User: The target is bacterial small ribosomal subunit protein bS20.

Target sequence: MAIHKSAGKRMRQNETRRLRNRHVKTSIKTMVKKVREAAQEKNEAKAKEVLARVIPLVDKAASQGVIHWRNRSRKISRLTKLVNAMGAKN

Starting antibody Fv, numbered sequentially along each chain: VH: QVQLVQSGAEVKKPGASVKVSCKGSGYTFTDGIIHWVRQAPGQRLEWIGEIYPLIESAKYNQKFKGRVTLTVDISASTAYMELSSLRSEDTAVYYCAREDLDSDSVLGMDIWGQGTLVTVSS VL: DVVMTQSPLSLPVTPGEPASISCRSSQSLLFGDGNIYLNWYLQKPGQSPQLLIYGASNRFSGVPDRFSGSGSGTDFTLKISRVEAEDVGVYYCMQFYSPPLTFGQGTKVEIK

The two are predicted to dock like this:
């Protein structure tokens, strides 16, 4: 019964990466929810403020490989359109 | 209909710079990324870089060693590619291409401009 | 950089017969989100490239159903079930899994 050192190391590295990725994804979900909640409250200033904090979080997630860098751009685009629609309802 | 229209052909001497424009119409300019791709005679397509107009964020192919600058004018729905310190091997057709961020799927480059021939000759 | 390798580089075909083009990437193009970052393009003579297949297997809008794509993480295939005269040109695979985006050498399809 011998697990090769490289196989055991690979399993531990995979588990650590999986847990980190889950935490990053959860953080993104939380901040996205805050943007949507501010939009539901019709608080444009708060929505813009929270959006500004989401952008670097999503950028960091992409640089860490948690989300693909194209999906970073798609998330930014969609949240920005949501916030801009609050101001364009005239 | 979605369309990208590029500026006309250019003839340049080595060491000069060229600035190619790409005007988008038929879609909201900030809903797409503008890519730049070139094709030298008889060669494969080569990606130069991309710019996301909404946040003016650019990514570059390191092969160009800082010789390329991508910019946008959102009010004119126009992207620009400037390539400096031109060499004869930069002779190519330069394309812009859009990637639609509003699609349900991740598409990559979906609509291409007509291309701009840049000739660099001594 | 991810290297994209196509075969064959030249593909003469008889109209009405099938054609198959292979593309291999130097690393997997399947991301943890389930997407495959592999596209196929056709460049007809004198024209700009046009998107045929995205995500390895999805036909772009307006692309005839005689075109199909398949592939695993590093091995991809474009098939034309019945080649028509309008299908001539150079076919490229492209990866956009990681920058820089890279293309295959191209496969020139022509009527023999």
């Amino acid at each position: 019964m011998a697990i090769h050192k490289s196989a055991g190391k690979r399993m531990r590295q995979n588990e650590t990466r999986r847990l980190r990725n889950r935490h990053v994804k959860t953080s993104i979900k939380t901040m996205v929810k805050k943007v949507r909640e501010a939009a539901q409250e019709k608080n444009e200033a708060k929505a813009k403020e929270v959006l500004a904090r989401v952008i670097p979080l999503v950028d960091k997630a992409a640089s860490q490989g948690v989300i693909h860098w194209r999906n970073r751009s798609r998330k930014i685009s969609r949240l920005t359109k949501l916030v801009n629609a609050m101001g364009a309802k005239n | 209909q979605v369309q990208l229209v590029q500026s006309g052909a250019e003839v340049k001497k080595p060491g000069a710079s060229v600035k190619v424009s790409c005007k988008g119409s038929g879609y909201t300019f900030t809903d797409g990324i503008i890519h730049w791709v070139r094709q030298a005679p008889g060669q494969r397509l080569e990606w130069i870089g991309e710019i996301y107009p909404l946040i003016e964020s650019a990514k570059y192919n390191q092969k160009f060693k800082g010789r390329v600058t991508l910019t946008v004018d959102i009010s004119a729905s126009t992207a620009y590619m400037e390539l400096s310190s031109l060499r004869s091997e930069d002779t190519a057709v330069y394309y812009c291409a859009r990637e639609d961020l509003d699609s349900d799927s991740v598409l990559g480059m979906d609509i291409w401009g007509q291309g701009t021939l840049v000739t660099v000759s001594s | 950089d991810v290297v994209m390798t196509q075969s064959p580089l030249s593909l003469p075909v008889t109209p009405g017969e099938p054609a198959s083009i292979s593309c291999r990437s130097s690393q997997s193009l399947l991301f943890g989100d389930g997407n495959i970052y592999l596209n196929w393009y056709l460049q007809k003579p004198g024209q700009s490239p046009q998107l045929l297949i995205y995500g390895a297997s999805n036909r772009f809008s307006g692309v005839p159903d005689r075109f199909s794509g398949s592939g695993s993480g590093t091995d991809f295939t474009l098939k034309i079930s019945r080649v028509e005269a309008e299908d001539v040109g150079v076919y490229y695979c492209m990866q956009f899994y990681s920058p820089p985006l890279t293309f295959g050498q191209g496969t020139k399809v022509e009527i023999k």

Advisor: All structures and binding effects described here are computed predictions, not laboratory measurements.

User: Heavy-chain D102, in CDR-H3, forms a salt bridge with target K81. What does D102E do?

Advisor: The variant ranks lower than the starting design, which remains the parent. The longer glutamate keeps the bridge, while heavy-chain Y52 loses its packing against target I76. That loss may contribute, but the local contacts offer no explanation.

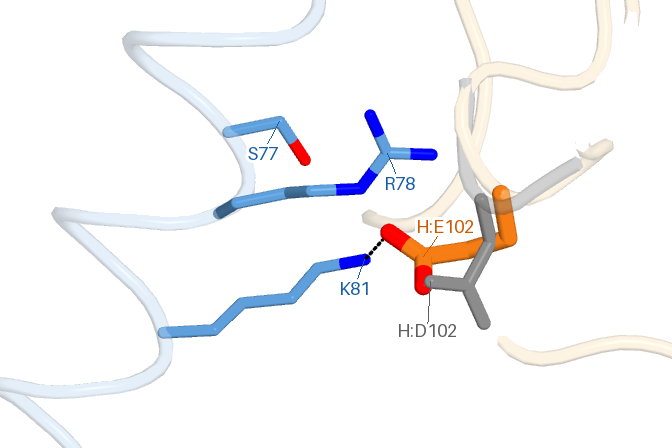
Heavy-chain D102E, with the old side chain gray, the new one orange, and target S77, R78 and K81 blue. These views use one predicted model apiece and draw its polar contacts as dashes; the discussion ignores those that don't recur across predictions.

User: Nearby, heavy-chain S105 has a backbone hydrogen bond to target R74. What about S105Y?

Advisor: Predicted affinity is about the same, so the parent stays. Tyrosine keeps the bond, probably because a backbone contact depends little on the side chain.

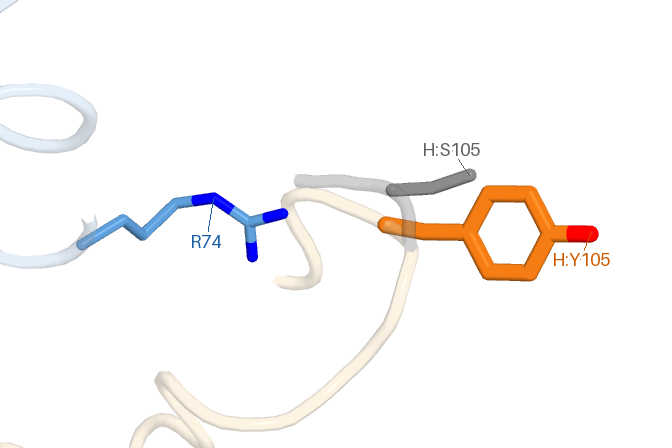
Heavy-chain S105Y beside target R74.

User: In CDR-H2, heavy-chain I55 grazes target I76, and heavy-chain S57 has no stable contact. How do I55V and S57E fare together?

Advisor: This variant is predicted to bind better and becomes the parent. V55 makes no lasting contact, but E57 forms a salt bridge with target R72. Heavy-chain D102 gains a backbone hydrogen bond to target R78, while heavy-chain Y52 loses target I76. The new charge pair is the likeliest cause, though neither substitution is isolated here.

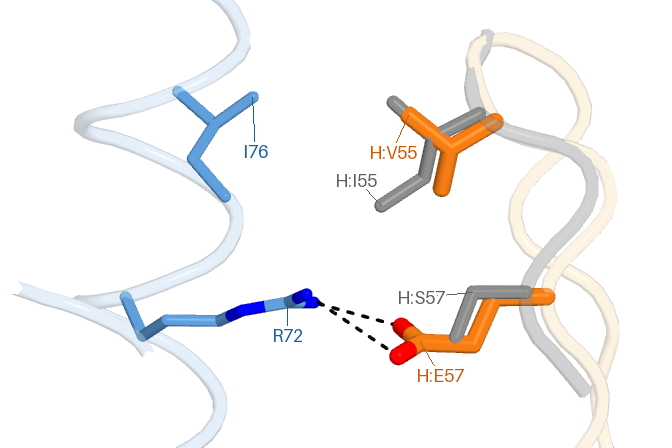
Heavy-chain I55V and S57E with target R72 and I76.

User: Heavy-chain L107, in CDR-H3, has no persistent target contact, and light-chain S98, in CDR-L3, brushes target W69. What if they become L107Y and S98Q?

Advisor: Predicted affinity decreases, and both are dropped. Neither new side chain adds a contact. Heavy-chain D104 gains a salt bridge to target R78, but heavy-chain V106 stops packing against target R70, and light-chain Y37 loses its hydrogen bond to target N71. This suggests an indirect effect on the loops.

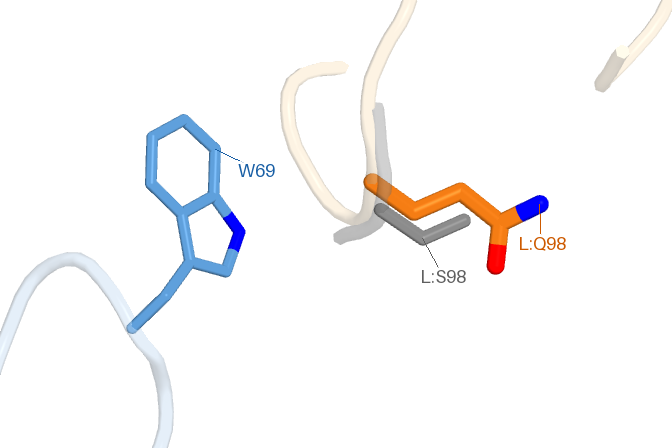
Light-chain S98Q beside target W69.

User: And heavy-chain L107Y alone?

Advisor: It also ranks below the parent and is discarded. Y107 still does not engage the target, yet the same gains and losses appear. The tyrosine is therefore enough to cause them, perhaps because its bulky ring shifts neighboring residues.

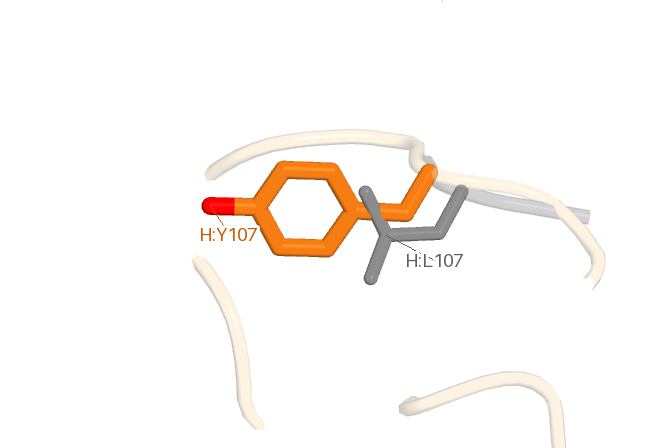
Heavy-chain L107Y, with no target residue close enough to draw.

User: Heavy-chain L54, in CDR-H2, rests against target T80. What happens with heavy-chain L54I plus L107Y?

Advisor: The pair is predicted to bind worse, so the parent stands. I54 reaches target S77, T80 and K81, and heavy-chain D104 again bridges to target R78. However, heavy-chain L101 and V106 lose their packing against target R74, V106 also loses target R70, and heavy-chain E57 sits near the like-charged target D59. The CDR-H3 losses may outweigh the gains.

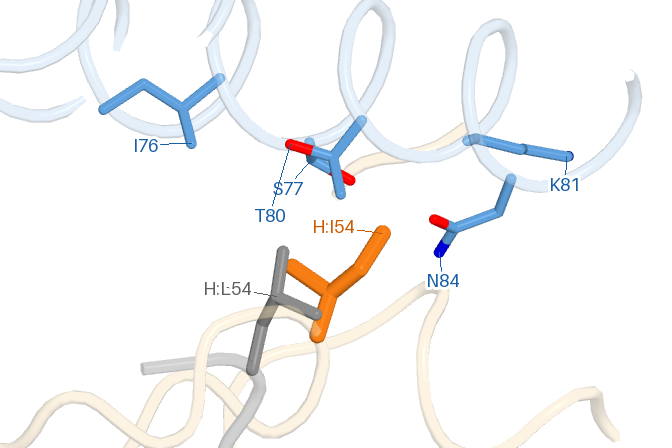
Heavy-chain L54I with target I76, S77, T80, K81 and N84.

User: Light-chain F31, in CDR-L1, lies against target loop residues V66, I67 and H68. How does F31Y do?

Advisor: It ranks lower and is not kept. Tyrosine hydrogen-bonds to the backbone of target G65 and retains I67 and H68, but loses V66. The bond may not repay the lost packing and the cost of taking a hydroxyl out of water.

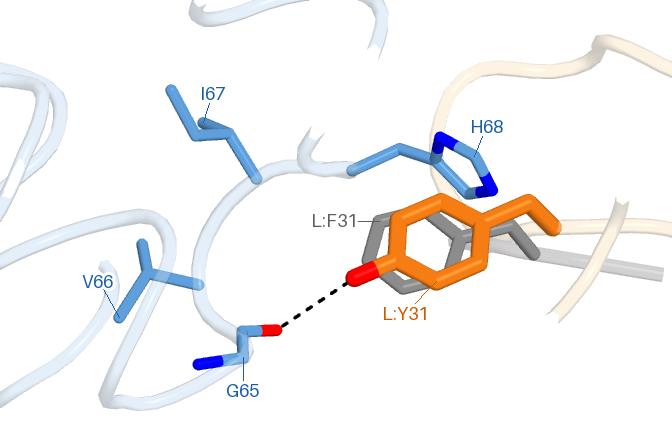
Light-chain F31Y with target G65, V66, I67 and H68.

User: In this parent, heavy-chain D102 has a backbone hydrogen bond to target R78 alongside its bridge to K81. What does D102E do here?

Advisor: The ranking is essentially unchanged, and D102 stays. Glutamate keeps both contacts, adding a hydrogen bond to target S77 and packing against K81. Its greater flexibility may offset those additions.

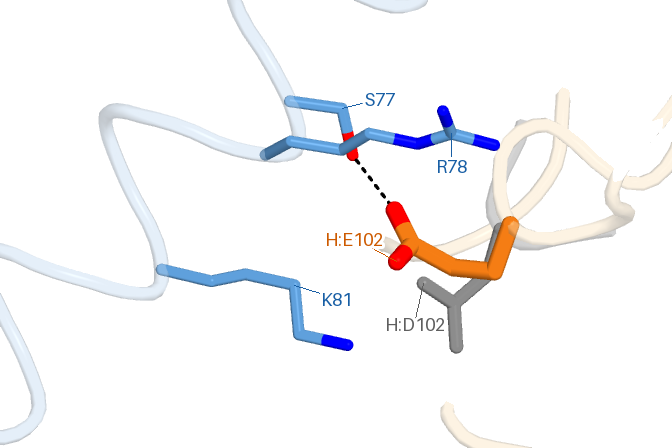
Heavy-chain D102E with target S77, R78 and K81.

User: Heavy-chain Y52, in CDR-H2, packs against target S73 and hydrogen-bonds to the backbone of S73 and S77. What about Y52I?

Advisor: Predicted affinity increases, making this the parent. Isoleucine keeps the packing without the hydrogen bonds. Heavy-chain L54 gains target S77 and K81, and heavy-chain V55 gains target T80, although heavy-chain L101 loses target S73 and S77. A smaller side chain plausibly lets CDR-H2 settle against the helix.

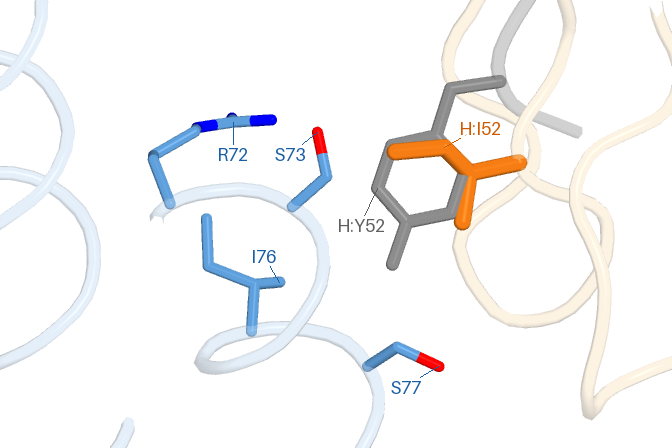
Heavy-chain Y52I with target R72, S73, I76 and S77.

User: Heavy-chain L107 still lacks a stable contact. How does L107Y fare on this parent?

Advisor: It ranks about level and is not adopted. Y107 gains no contact, heavy-chain D104 bridges to target R78, heavy-chain V106 loses target R70, and light-chain D33 loses its hydrogen bond to target N71. These changes resemble the earlier ones and do not clearly explain the milder outcome.

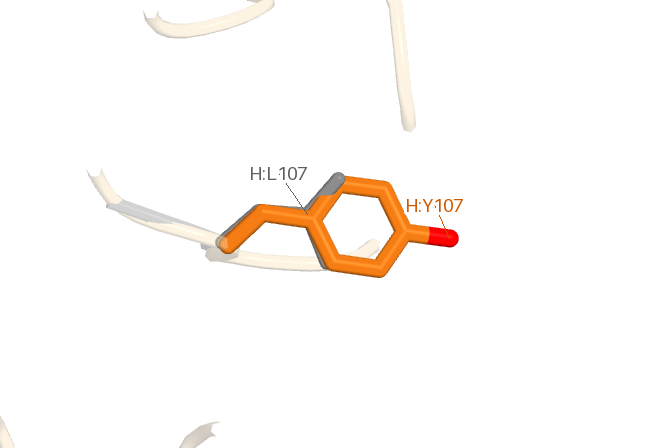
Heavy-chain L107Y, with no target residue within drawing range.

User: Light-chain L101, in CDR-L3, packs against target W69. What follows from L101V?

Advisor: The variant is predicted to bind about as well, and the parent is retained. The shorter valine only skims W69, while light-chain F96 gains a backbone hydrogen bond to it, possibly compensating.

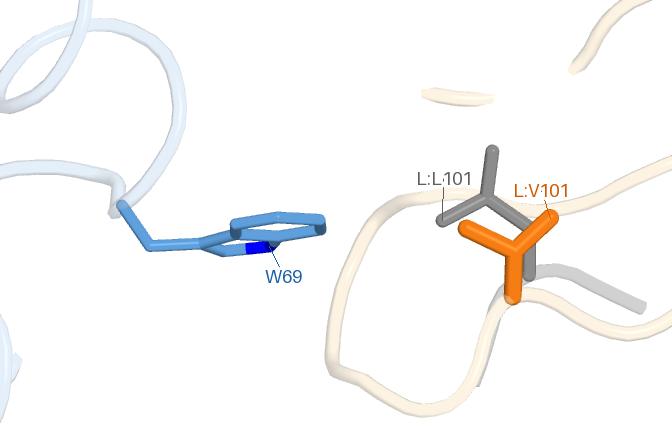
Light-chain L101V beside target W69.

User: Heavy-chain L101, in CDR-H3, packs against target R74 and has a backbone hydrogen bond to R78. Heavy-chain S105 now only grazes R74. What about heavy-chain L101Q with S105Y?

Advisor: Predicted affinity decreases, so neither carries forward. Q101 keeps both contacts and hydrogen-bonds to the backbone of target R74, while Y105 makes a backbone hydrogen bond to R74. Since S105Y was neutral earlier, placing a polar glutamine at a packing position may be the cost, though the parent differs.

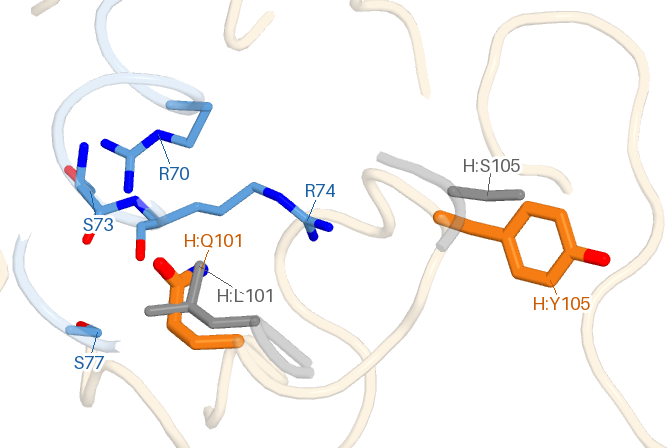
Heavy-chain L101Q and S105Y with target R70, S73, R74 and S77.

User: Heavy-chain I33, in CDR-H1, touches target R70. What does I33F do?

Advisor: The ranking hardly moves, and I33 stays. The ring spans target R70, S73, R74 and S77. Heavy-chain L101 gains packing against target R78 and light-chain F31 against target G65, while heavy-chain L54 loses target S77. The contacts do not reveal why broader coverage brings no benefit.

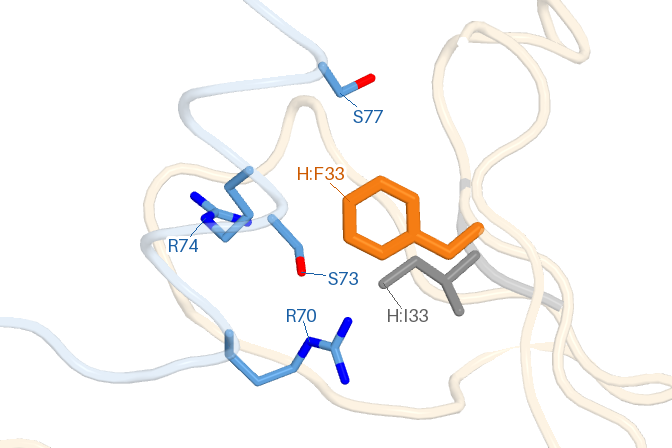
Heavy-chain I33F with target R70, S73, R74 and S77.

User: Heavy-chain I52 rests on target S73, and heavy-chain E57 bridges to target R72. How do I52L and E57S fare?

Advisor: This variant is predicted to bind worse and is set aside. L52 still packs against S73, but S57 scarcely reaches R72. Losing the salt bridge is the likely reason, although leucine's different shape could contribute.

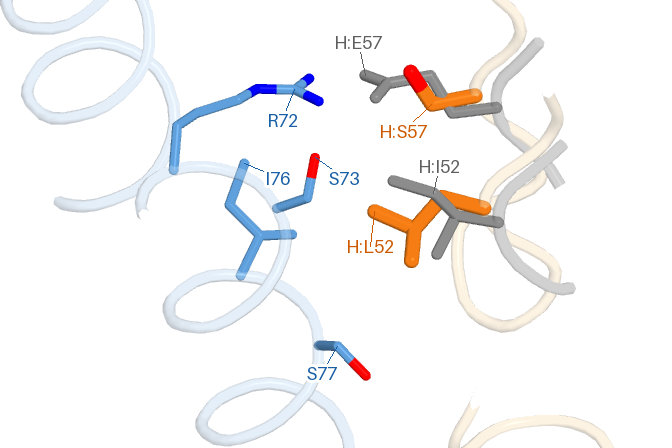
Heavy-chain I52L and E57S with target R72, S73, I76 and S77.

User: Heavy-chain L54 now contacts target S77, T80 and K81, while heavy-chain D102 only brushes target R78. What about L54I with D102E?

Advisor: The pair ranks higher and becomes the parent. I54 keeps the same partners, and E102 restores the salt bridge to target K81. Extra reach may help now that aspartate has lost the bridge, unlike in the earlier D102E variants. Isoleucine may also fit better, so the credit cannot be assigned.

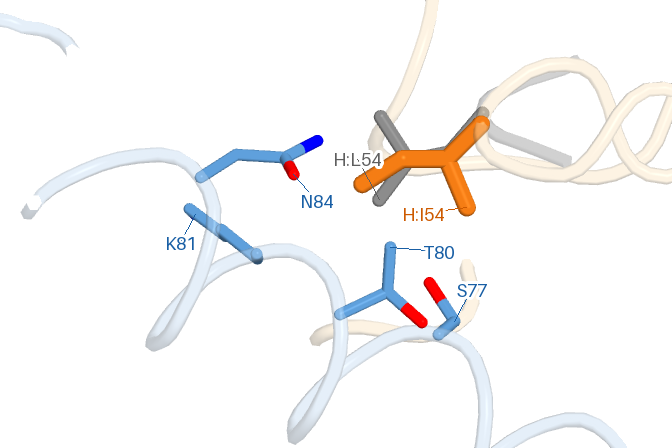
Heavy-chain L54I with target S77, T80, K81 and N84.

User: Heavy-chain V106, in CDR-H3, packs against target R70 and R74, and light-chain S98 has no lasting contact. What do V106I and S98Q do?

Advisor: Predicted affinity holds roughly steady, and the parent stays. I106 retains only R74, and Q98 adds no contact. Hydrogen bonds from heavy-chain S105 to target R74 and light-chain Y37 to target N71 disappear. Why these losses are tolerated is unclear.

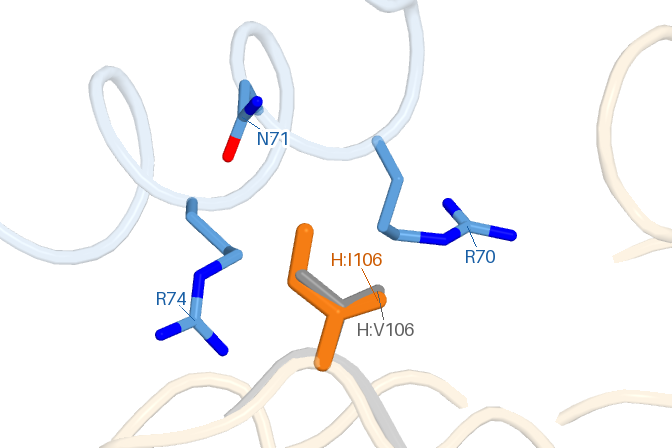
Heavy-chain V106I with target R70, N71 and R74.

User: Which design ranks best overall?

Advisor: The one carrying heavy-chain Y52I, L54I, I55V, S57E and D102E. It ranks far higher than the start, and its interface is predicted with confidence.

Its sequence: VH: QVQLVQSGAEVKKPGASVKVSCKGSGYTFTDGIIHWVRQAPGQRLEWIGEIIPIVEEAKYNQKFKGRVTLTVDISASTAYMELSSLRSEDTAVYYCAREDLESDSVLGMDIWGQGTLVTVSS VL: DVVMTQSPLSLPVTPGEPASISCRSSQSLLFGDGNIYLNWYLQKPGQSPQLLIYGASNRFSGVPDRFSGSGSGTDFTLKISRVEAEDVGVYYCMQFYSPPLTFGQGTKVEIK

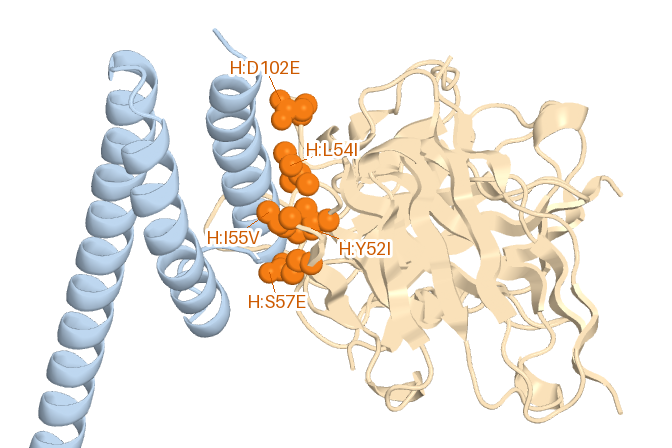
The final complex, with the target pale blue, the binder pale orange and the substituted side chains as orange spheres.

User: What does this target want from a binder?

Advisor: The predictions favor acidic side chains facing the target's basic helix. Heavy-chain E50 and E99 pair with target R70, heavy-chain E57 with target R72, and heavy-chain D31 and E102 with target K81. The preferred length at heavy-chain 102 appears to depend on its surroundings.

They also favor aliphatic packing. Heavy-chain I52, I54 and V55 cover target S73, S77, T80 and K81, while heavy-chain I33, L101 and V106 cover target R70, R74 and S77. Heavy-chain S103 and S105 add backbone hydrogen bonds to target R74. Light-chain F31 lies on the target loop at V66 to H68, and light-chain D33 and Y37 hydrogen-bond to target N71.

The predictions argue against tyrosine at light-chain 31 or heavy-chain 107, which never helps. Less certainly, they disfavor a polar residue at heavy-chain 101 and losing the acid at heavy-chain 57. Extra contacts alone do not reliably increase predicted affinity.